# Editing a nanobody against the sulfur relay protein DsrH

## The two sequences

The target is DsrH, a sulfur relay protein from Gammaproteobacteria; the stretch used here may be one domain of it.

Target, DsrH: MTLHTLNRAPSNAALLADCLRACSSGDTLLLIEDGAYCALAGQPIAWPIGVTVCALAADVAARGLDNRLASSIEQVDDAGFVQLCCEHARVISWY

The binder is a nanobody, a single antibody domain that reaches its target mainly through three loops, CDR1, CDR2 and CDR3. Its residues are numbered straight along the chain shown, not by an antibody scheme.

Starting binder: EVQLVESGGGLVRAGGSLRLSCAASLRSSDLELLGWGWFRQDPGKEREFVAAITESGSGTSYPDSVKGRFTISKDNARNAVYLQMNNLKPEDTAVYYCAVIYRNLITGDMEKYWGQGTQVTVSS

Computed backbone of the complex, before any changes:
Amino acid sequence: MTLHTLNRAPSNAALLADCLRACSSGDTLLLIEDGAYCALAGQPIAWPIGVTVCALAADVAARGLDNRLASSIEQVDDAGFVQLCCEHARVISWY
Amino acid sequence: EVQLVESGGGLVRAGGSLRLSCAASLRSSDLELLGWGWFRQDPGKEREFVAAITESGSGTSYPDSVKGRFTISKDNARNAVYLQMNNLKPEDTAVYYCAVIYRNLITGDMEKYWGQGTQVTVSS
Repeated sequence: MTLHTLNRAPSNAALLADCLRACSSGDTLLLIEDGAYCALAGQPIAWPIGVTVCALAADVAARGLDNRLASSIEQVDDAGFVQLCCEHARVISWY
Repeated sequence: EVQLVESGGGLVRAGGSLRLSCAASLRSSDLELLGWGWFRQDPGKEREFVAAITESGSGTSYPDSVKGRFTISKDNARNAVYLQMNNLKPEDTAVYYCAVIYRNLITGDMEKYWGQGTQVTVSS
């Protein structure tokens, strides 16, 4: 199982597409920094089946996105980020 | 290369306490510490998350199974992490592993290192 981090806004469509294509069932995608904008409700993103998608709470808060996220996306705090890094066999950063 | 050494495991009666230690030998200034974790594993089962702590120490995470009984702490000067385990139960019997997470400042990649594990056995 792989943890993917994505730090670019959905306007970087090529990076987002590459990231989503690389995700496999059982993987986790953590949206960090400007990647938090991908988590907004109403974004036309088809998340891969079997992939857990979450957003880093500190980055959501820093951008004022609280209460504006898609209902399917949970928030993870910084300790949860450390936990995810430990739990997954690999970490791949998309930036 | 980073190497982790765990210690403090052993046999203890139910209700007892143990303190696990894990020290990392860091040889490169190109790694930025992100945090530490403790995990445990029974033979033939998946590894179970036990505790995590951020580099600053301000953020911690525990599953409900250990919350209130286990406490993770760190000493950045010693490059070490600790797990205080109180009110131990037979179901806490497992091999306990520490992990450390760094960001490589040259490549930008996350690098994870595991210890070899230390056995904790809780007898009834």

Every structure and every binding outcome in this document is computational: all of them come from computation alone, and none was measured in an experiment. Whether any of these nanobodies binds DsrH in reality is unknown.

## The site on DsrH

The modelled site centers on helical residues of the target, from D78 and A79 through F81, V82 and Q83 to C85, C86 and E87. Beside them lie H88 in a loop, V91 and S93 in a strand, and Y95 at the chain's end. Much of this surface is apolar, with acidic groups at D78 and E87.

In the starting model, the binder's CDR2 covered one end of the site: T54 lay against the target's D78 and A79, A52 against V82 and Q83, and S61 hydrogen-bonded to Q83. CDR3 covered the other end. There, I101 rested on C85 and C86, M110 sat against F81 and V91, and K112 hydrogen-bonded to the backbone of C85, C86 and H88. Two framework phenylalanines, F39 and F49, added contacts with C86, E87 and Q83.

Each mutant below was built on the template, meaning the best design so far, and compared with it.

## A CDR1 glycine and a CDR3 lysine

The first mutant carried G35→S, and it should bind the target far less avidly than the template, which at this point was the starting design. G35 sits in CDR1, where it came close to the target's V82 without making much of a contact. In the mutant, S35 could not be placed with any confidence. Glycine has no side chain, so one plausible reason is that even serine's small one was too much for the space. The template stayed as it was.

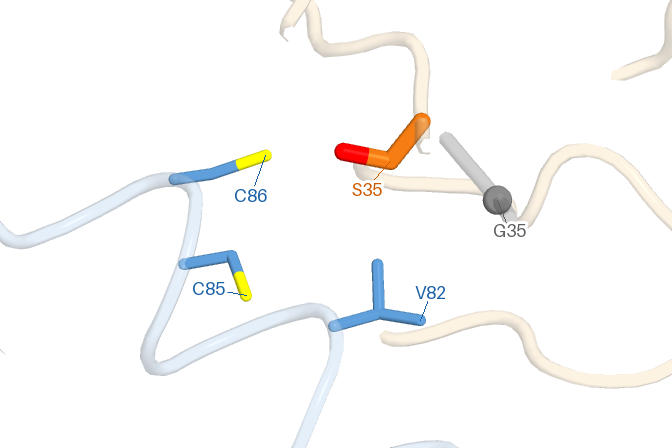
G35→S in CDR1, with the old side chain in gray, the new one in orange and the target's V82, C85 and C86 in blue. Only one of the repeated predictions is pictured each time, with dashes for its possible hydrogen bonds; the text counts only contacts that most of the models share.

The next mutant carried K112→W, which likely disfavors complex formation. K112, in CDR3, had hydrogen-bonded through its side chain to the backbone of the target's C85, C86 and H88, and had also lain against C86. The model gave no reliable position for W112. Tryptophan is bulky and uncharged, so it was probably a poor stand-in for a slim, charged lysine that had several polar partners. The edit was not kept.

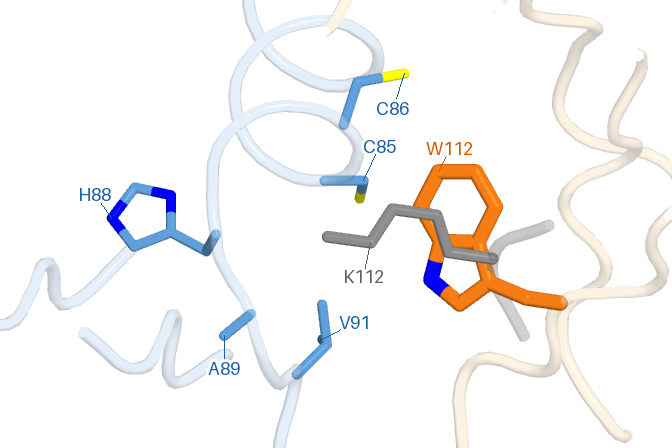
K112→W in CDR3, near the target's C85, C86, H88, A89 and V91.

## The CDR3 contact with C85 and C86

Here the binder was changed by I101→V, and what followed for predicted binding was enhancement. In CDR3, I101 had touched both C85 and C86 of the target. V101 kept only the contact with C85, and the binder's A52 lost its contact with Q83. On contacts alone this looks like a step down, so they do not explain the gain. Valine is the smaller side chain, and it may simply have fitted more easily. This mutant became the template.

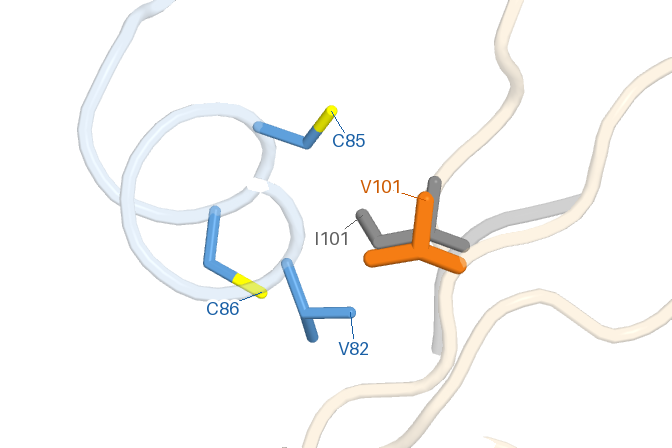
I101→V in CDR3, beside the target's V82, C85 and C86.

The next mutant paired V101→I, which restored the original isoleucine, with G108→D, also in CDR3. Relative to the template, the pair was predicted to weaken the association with the target. I101 touched C85 and C86 again, and D108 settled against Y95, a residue that G108 had only approached along with S93. The binder's A52 and S61 regained contacts with Q83 and A79, while its W114 lost C86. The added contacts evidently did not pay, and this mutant cannot say which edit was at fault. The template kept V101 and G108.

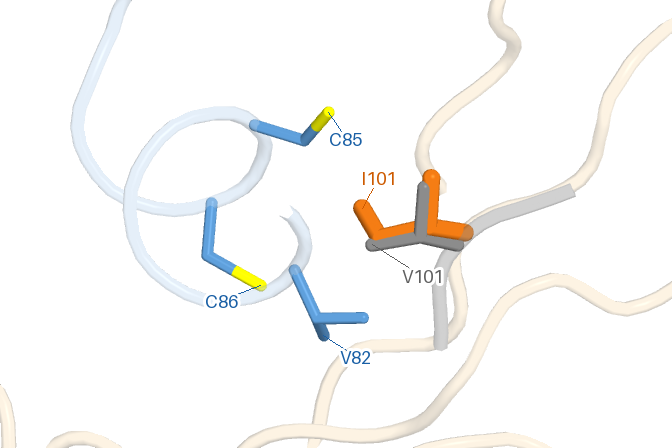
V101→I in CDR3, beside the target's V82, C85 and C86.

## Back to G35, and the CDR3 side chain near F81 and V91

A further change was made at the CDR1 glycine: G35→N. The predicted outcome for binding was a steep decline. G35 still made only slight contact with the target's V82, and N35 had no dependable placement in the model. Asparagine is larger than serine and polar as well, so the likely reason is again a lack of room for a side chain. The template was left unchanged.

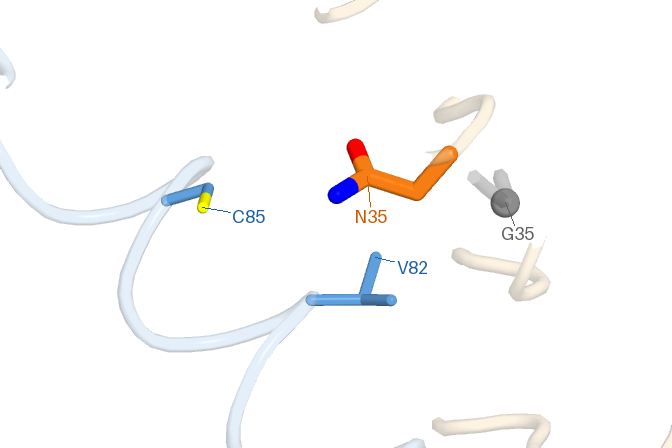
G35→N in CDR1, near the target's V82 and C85.

The following mutant combined G35→F in CDR1 with M110→L in CDR3, and it should bind the target far less avidly than the template. M110 had been lying against F81 and V91 of the target. In the mutant, neither F35 nor L110 could be positioned with confidence. Phenylalanine is a very large replacement for glycine, which may account for much of the loss, but the effect of leucine at 110 cannot be separated from it. Neither edit was carried forward.

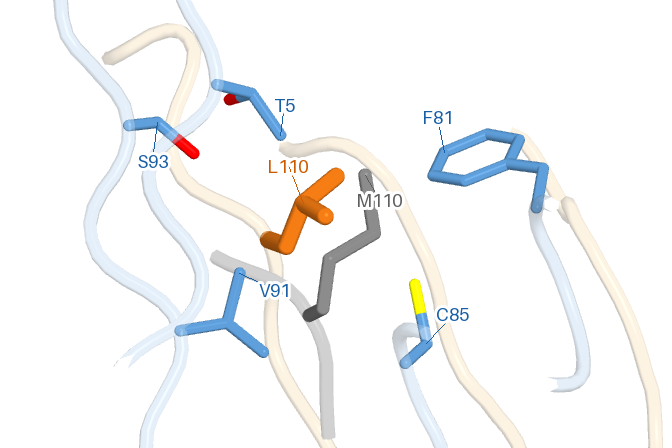
M110→L in CDR3, near the target's T5, F81, C85, V91 and S93.

Another pair fell entirely within CDR3: G108→R and M110→I. Together they likely favor complex formation. G108 had barely reached S93 and Y95, whereas R108 lay against Y95. M110 had touched F81 and V91; I110 kept V91 and exchanged F81 for C85. A long arginine can cover an aromatic ring well, and isoleucine is an apolar match for valine and cysteine, so either edit could have helped. The two were not tested apart. Both entered the template.

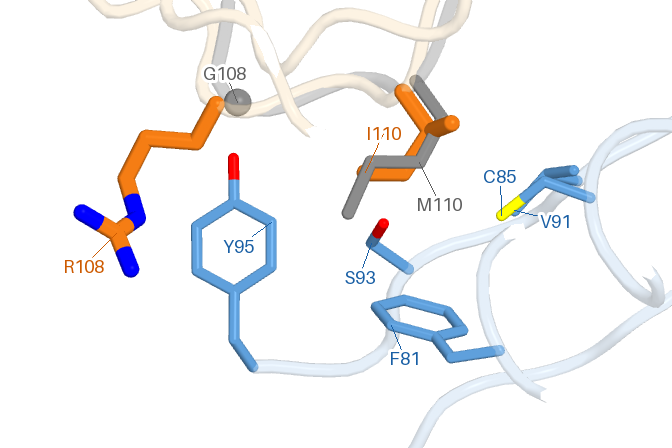
M110→I and G108→R in CDR3, with the target's F81, C85, V91, S93 and Y95.

## CDR2 over D78 and A79, and its CDR1 neighbor

In CDR2, the binder was changed by T54→A, and what followed for predicted binding was enhancement. T54 had rested on the target's D78 and A79, and A54 kept both contacts. Elsewhere, the binder's S56 gained a hydrogen bond to D78, and the backbone of R108 gained one to S93. Threonine's hydroxyl had no hydrogen bond to the target to give up, so the smaller, apolar alanine probably cost little. A54 joined the template.

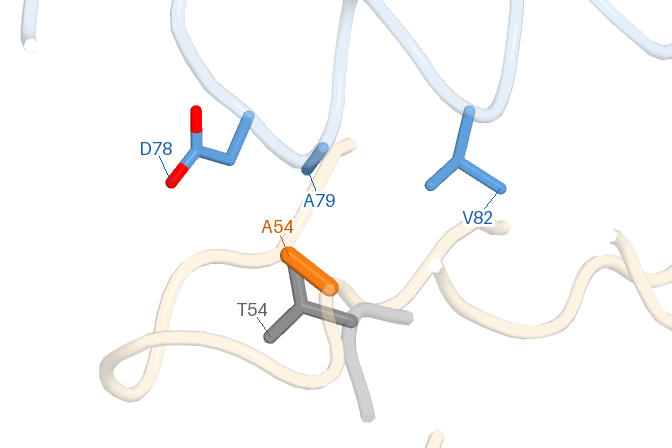
T54→A in CDR2, over the target's D78, A79 and V82.

The next mutant carried L34→Q in CDR1. Relative to the template, it was not predicted to alter the association with the target appreciably. L34 had lain against F81, while Q34 only grazed F81 and V82. Glutamine's polar end is a weaker partner for a phenylalanine, but the binder's I110 picked up contact with F81 and its A52 with V82, which may have made up the difference. With no gain to keep, the template retained L34.

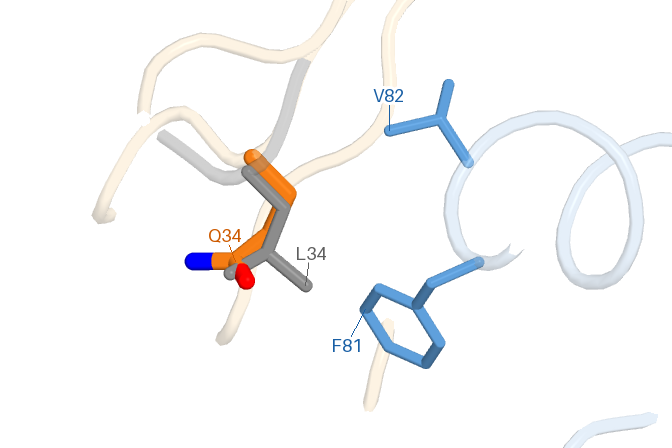
L34→Q in CDR1, near the target's F81 and V82.

A change was then made in CDR2: G57→T. The predicted outcome for binding was essentially no change. G57 had no lasting contact with the target, and T57 came to rest on D78. The new contact added nothing visible to the prediction, perhaps because it lay beside an acidic residue that the binder's A54 and S56 already engaged. The template kept its glycine.

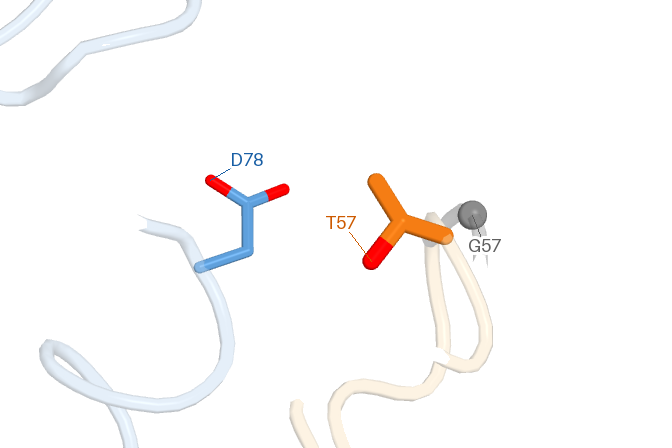
G57→T in CDR2, beside the target's D78.

## K112 again, and the CDR2 hydrogen bonds

The next mutant joined L33→I in CDR1 to K112→H in CDR3, and it should bind the target less avidly than the template. Residue 33 had no steady contact with the target before or after. In the template, K112 hydrogen-bonded to the backbone of C85 and H88; H112 kept only the bond to C85 and lay against C86. Histidine is shorter than lysine and often uncharged, which may explain the lost partner. The binder also lost A54's contact with A79 and the R108 backbone bond to S93, though A52, S58 and V101 gained contacts. L33→I cannot be fully cleared of blame. Neither edit was kept.

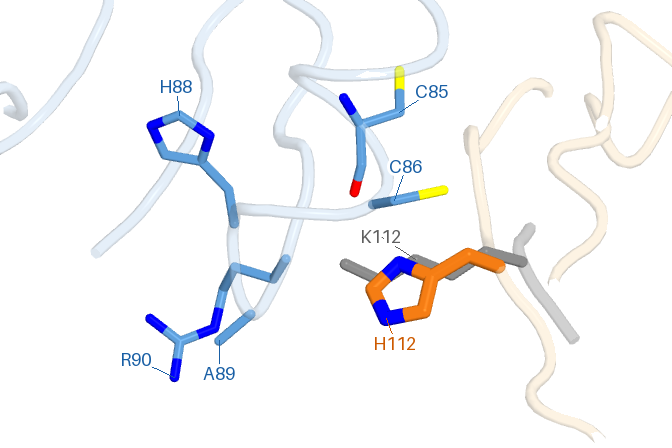
K112→H in CDR3, near the target's C85, C86, H88, A89 and R90.

Two CDR2 edits came next, S56→A and G59→S, and together they likely leave complex formation unaffected. S56 had hydrogen-bonded to the target's D78, while A56 hardly touched it. G59 had just brushed A79, whereas S59 hydrogen-bonded to D77 and to the backbone of A79. The binder's A54 lost its contact with A79. One serine's hydrogen bonding seems to have been traded for another's a short way along the loop, which would fit a level result. The template did not change.

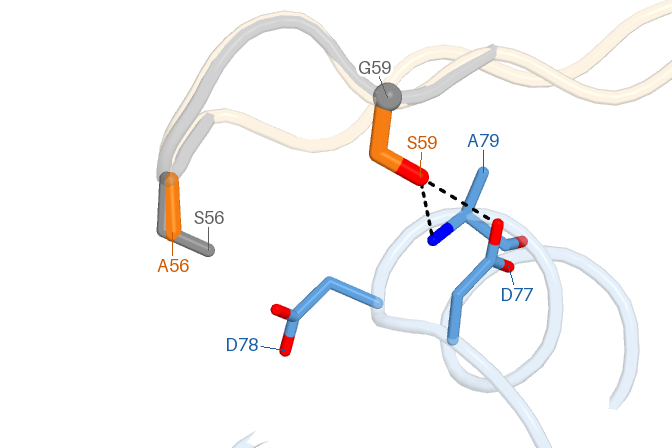
G59→S and S56→A in CDR2, near the target's D77, D78 and A79.

## CDR3 beside C85 and S93, and a distant CDR1 residue

At the position beside C85 and V91, the binder was changed by I110→Q, and what followed for predicted binding was impairment. Q110 kept the contacts with C85 and V91, added one with F81 and formed a hydrogen bond to S93. It looked better connected than I110, yet it fared worse. A likely reason is the cost of burying a polar side chain among apolar neighbors, which one hydrogen bond may not repay. I110 stayed in the template.

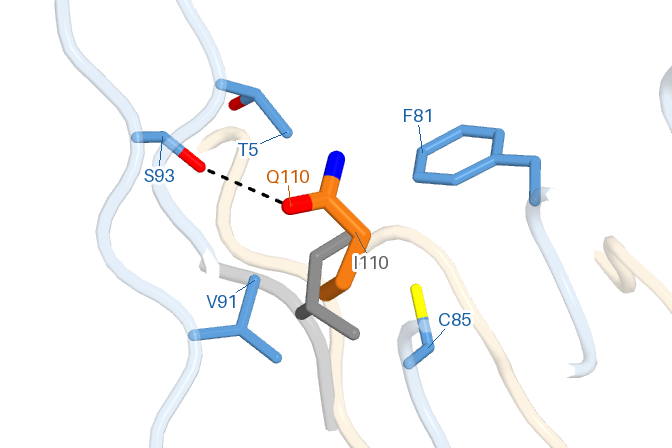
I110→Q in CDR3, among the target's T5, F81, C85, V91 and S93.

Next door in CDR3 came D109→E. Relative to the template, it was predicted to leave the association with the target about as it was. D109 had only skimmed S93, and E109 did the same. Both side chains are acidic and differ by little in length, so a level result is unsurprising. The template kept D109.

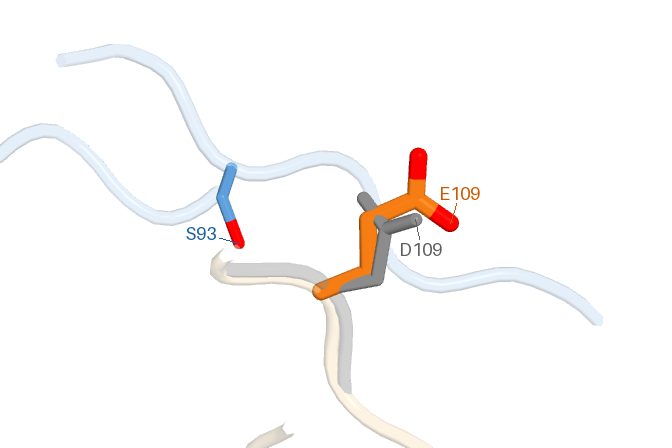
D109→E in CDR3, near the target's S93.

A change was made in CDR1, away from the interface: S29→P. The predicted outcome for binding was no real change. Neither S29 nor P29 had a steady contact with the target. Proline can stiffen a loop, but nothing here suggests that this mattered to binding. The template kept its serine.

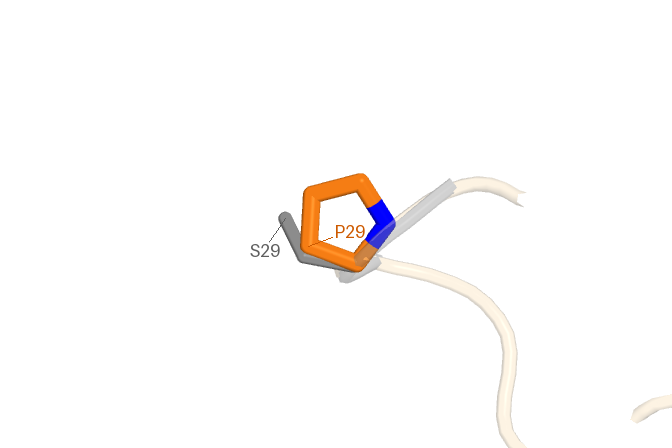
S29→P in CDR1, with no target residue close enough to be drawn.

The next mutant carried V101→I by itself, and it should bind the target less avidly than the template. I101 touched C85 and C86, where V101 touched only C85, and the binder's A52 gained contacts with V82 and Q83. The larger side chain again reached more of the target without a predicted benefit, which fits the idea that valine is the easier fit. The template kept V101.

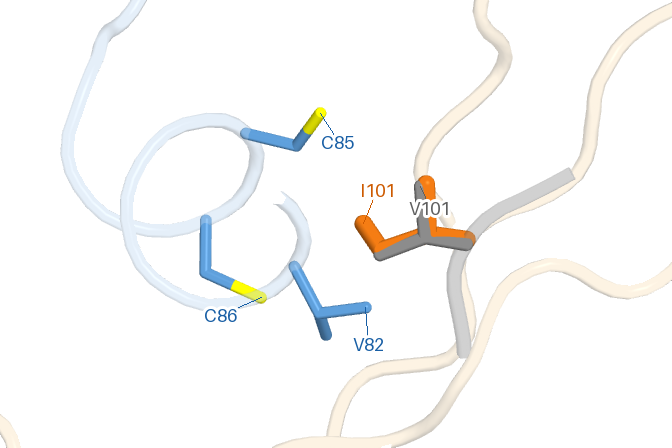
V101→I in CDR3, beside the target's V82, C85 and C86.

## The finished binder

The best design overall was therefore the one that reached the template with T54→A. It differs from the starting binder by T54→A, I101→V, G108→R and M110→I, and it is predicted to bind far better than that start.

Final binder: EVQLVESGGGLVRAGGSLRLSCAASLRSSDLELLGWGWFRQDPGKEREFVAAIAESGSGTSYPDSVKGRFTISKDNARNAVYLQMNNLKPEDTAVYYCAVVYRNLITRDIEKYWGQGTQVTVSS

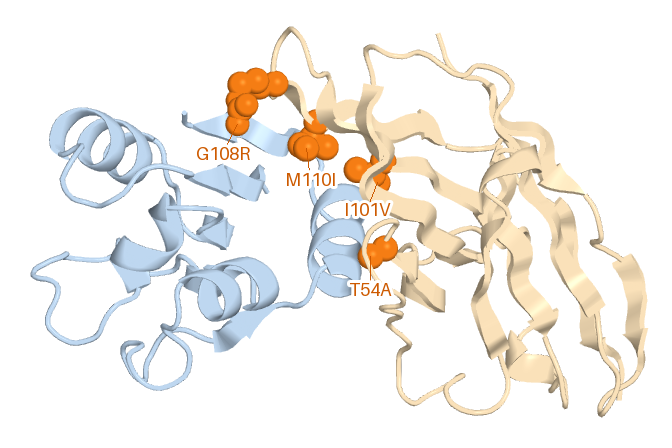
The whole final complex, with the target in pale blue, the binder in pale orange and the side chains that differ from the start as orange spheres.

## What DsrH wants from a binder

The predictions favor a snug, mostly apolar center. At binder position 101, facing C85, valine was preferred to isoleucine each time they were compared, even though isoleucine touched more. At 110, near C85 and V91, isoleucine is the best-supported choice: glutamine did worse on its own, while leucine was tried only alongside a change at 35. At 54, over D78 and A79, small alanine was preferred to threonine.

Around that center, lysine at 112 appears valuable for its hydrogen bonds to the target's backbone. Tryptophan was worse there, and so was histidine, though histidine came with a second edit. Arginine at 108 suits the area near Y95 and S93, but its share of the gain was never separated from that of I110.

G35 is the position to leave alone. Serine and asparagine were each predicted to be very harmful, and phenylalanine appeared in an equally poor pair. Positions 29, 34, 57 and 109 tolerated the single edits tried, and the hydrogen bonds around 56 and 59 could apparently be rearranged. The framework contacts from F39, F49 and W114 were never edited, so their importance remains untested.

Above all, the predictions advise against judging an edit by how much it touches. Extra contacts at 101 and 110 accompanied weaker predicted binding, while a smaller side chain at 101 or 54 accompanied stronger.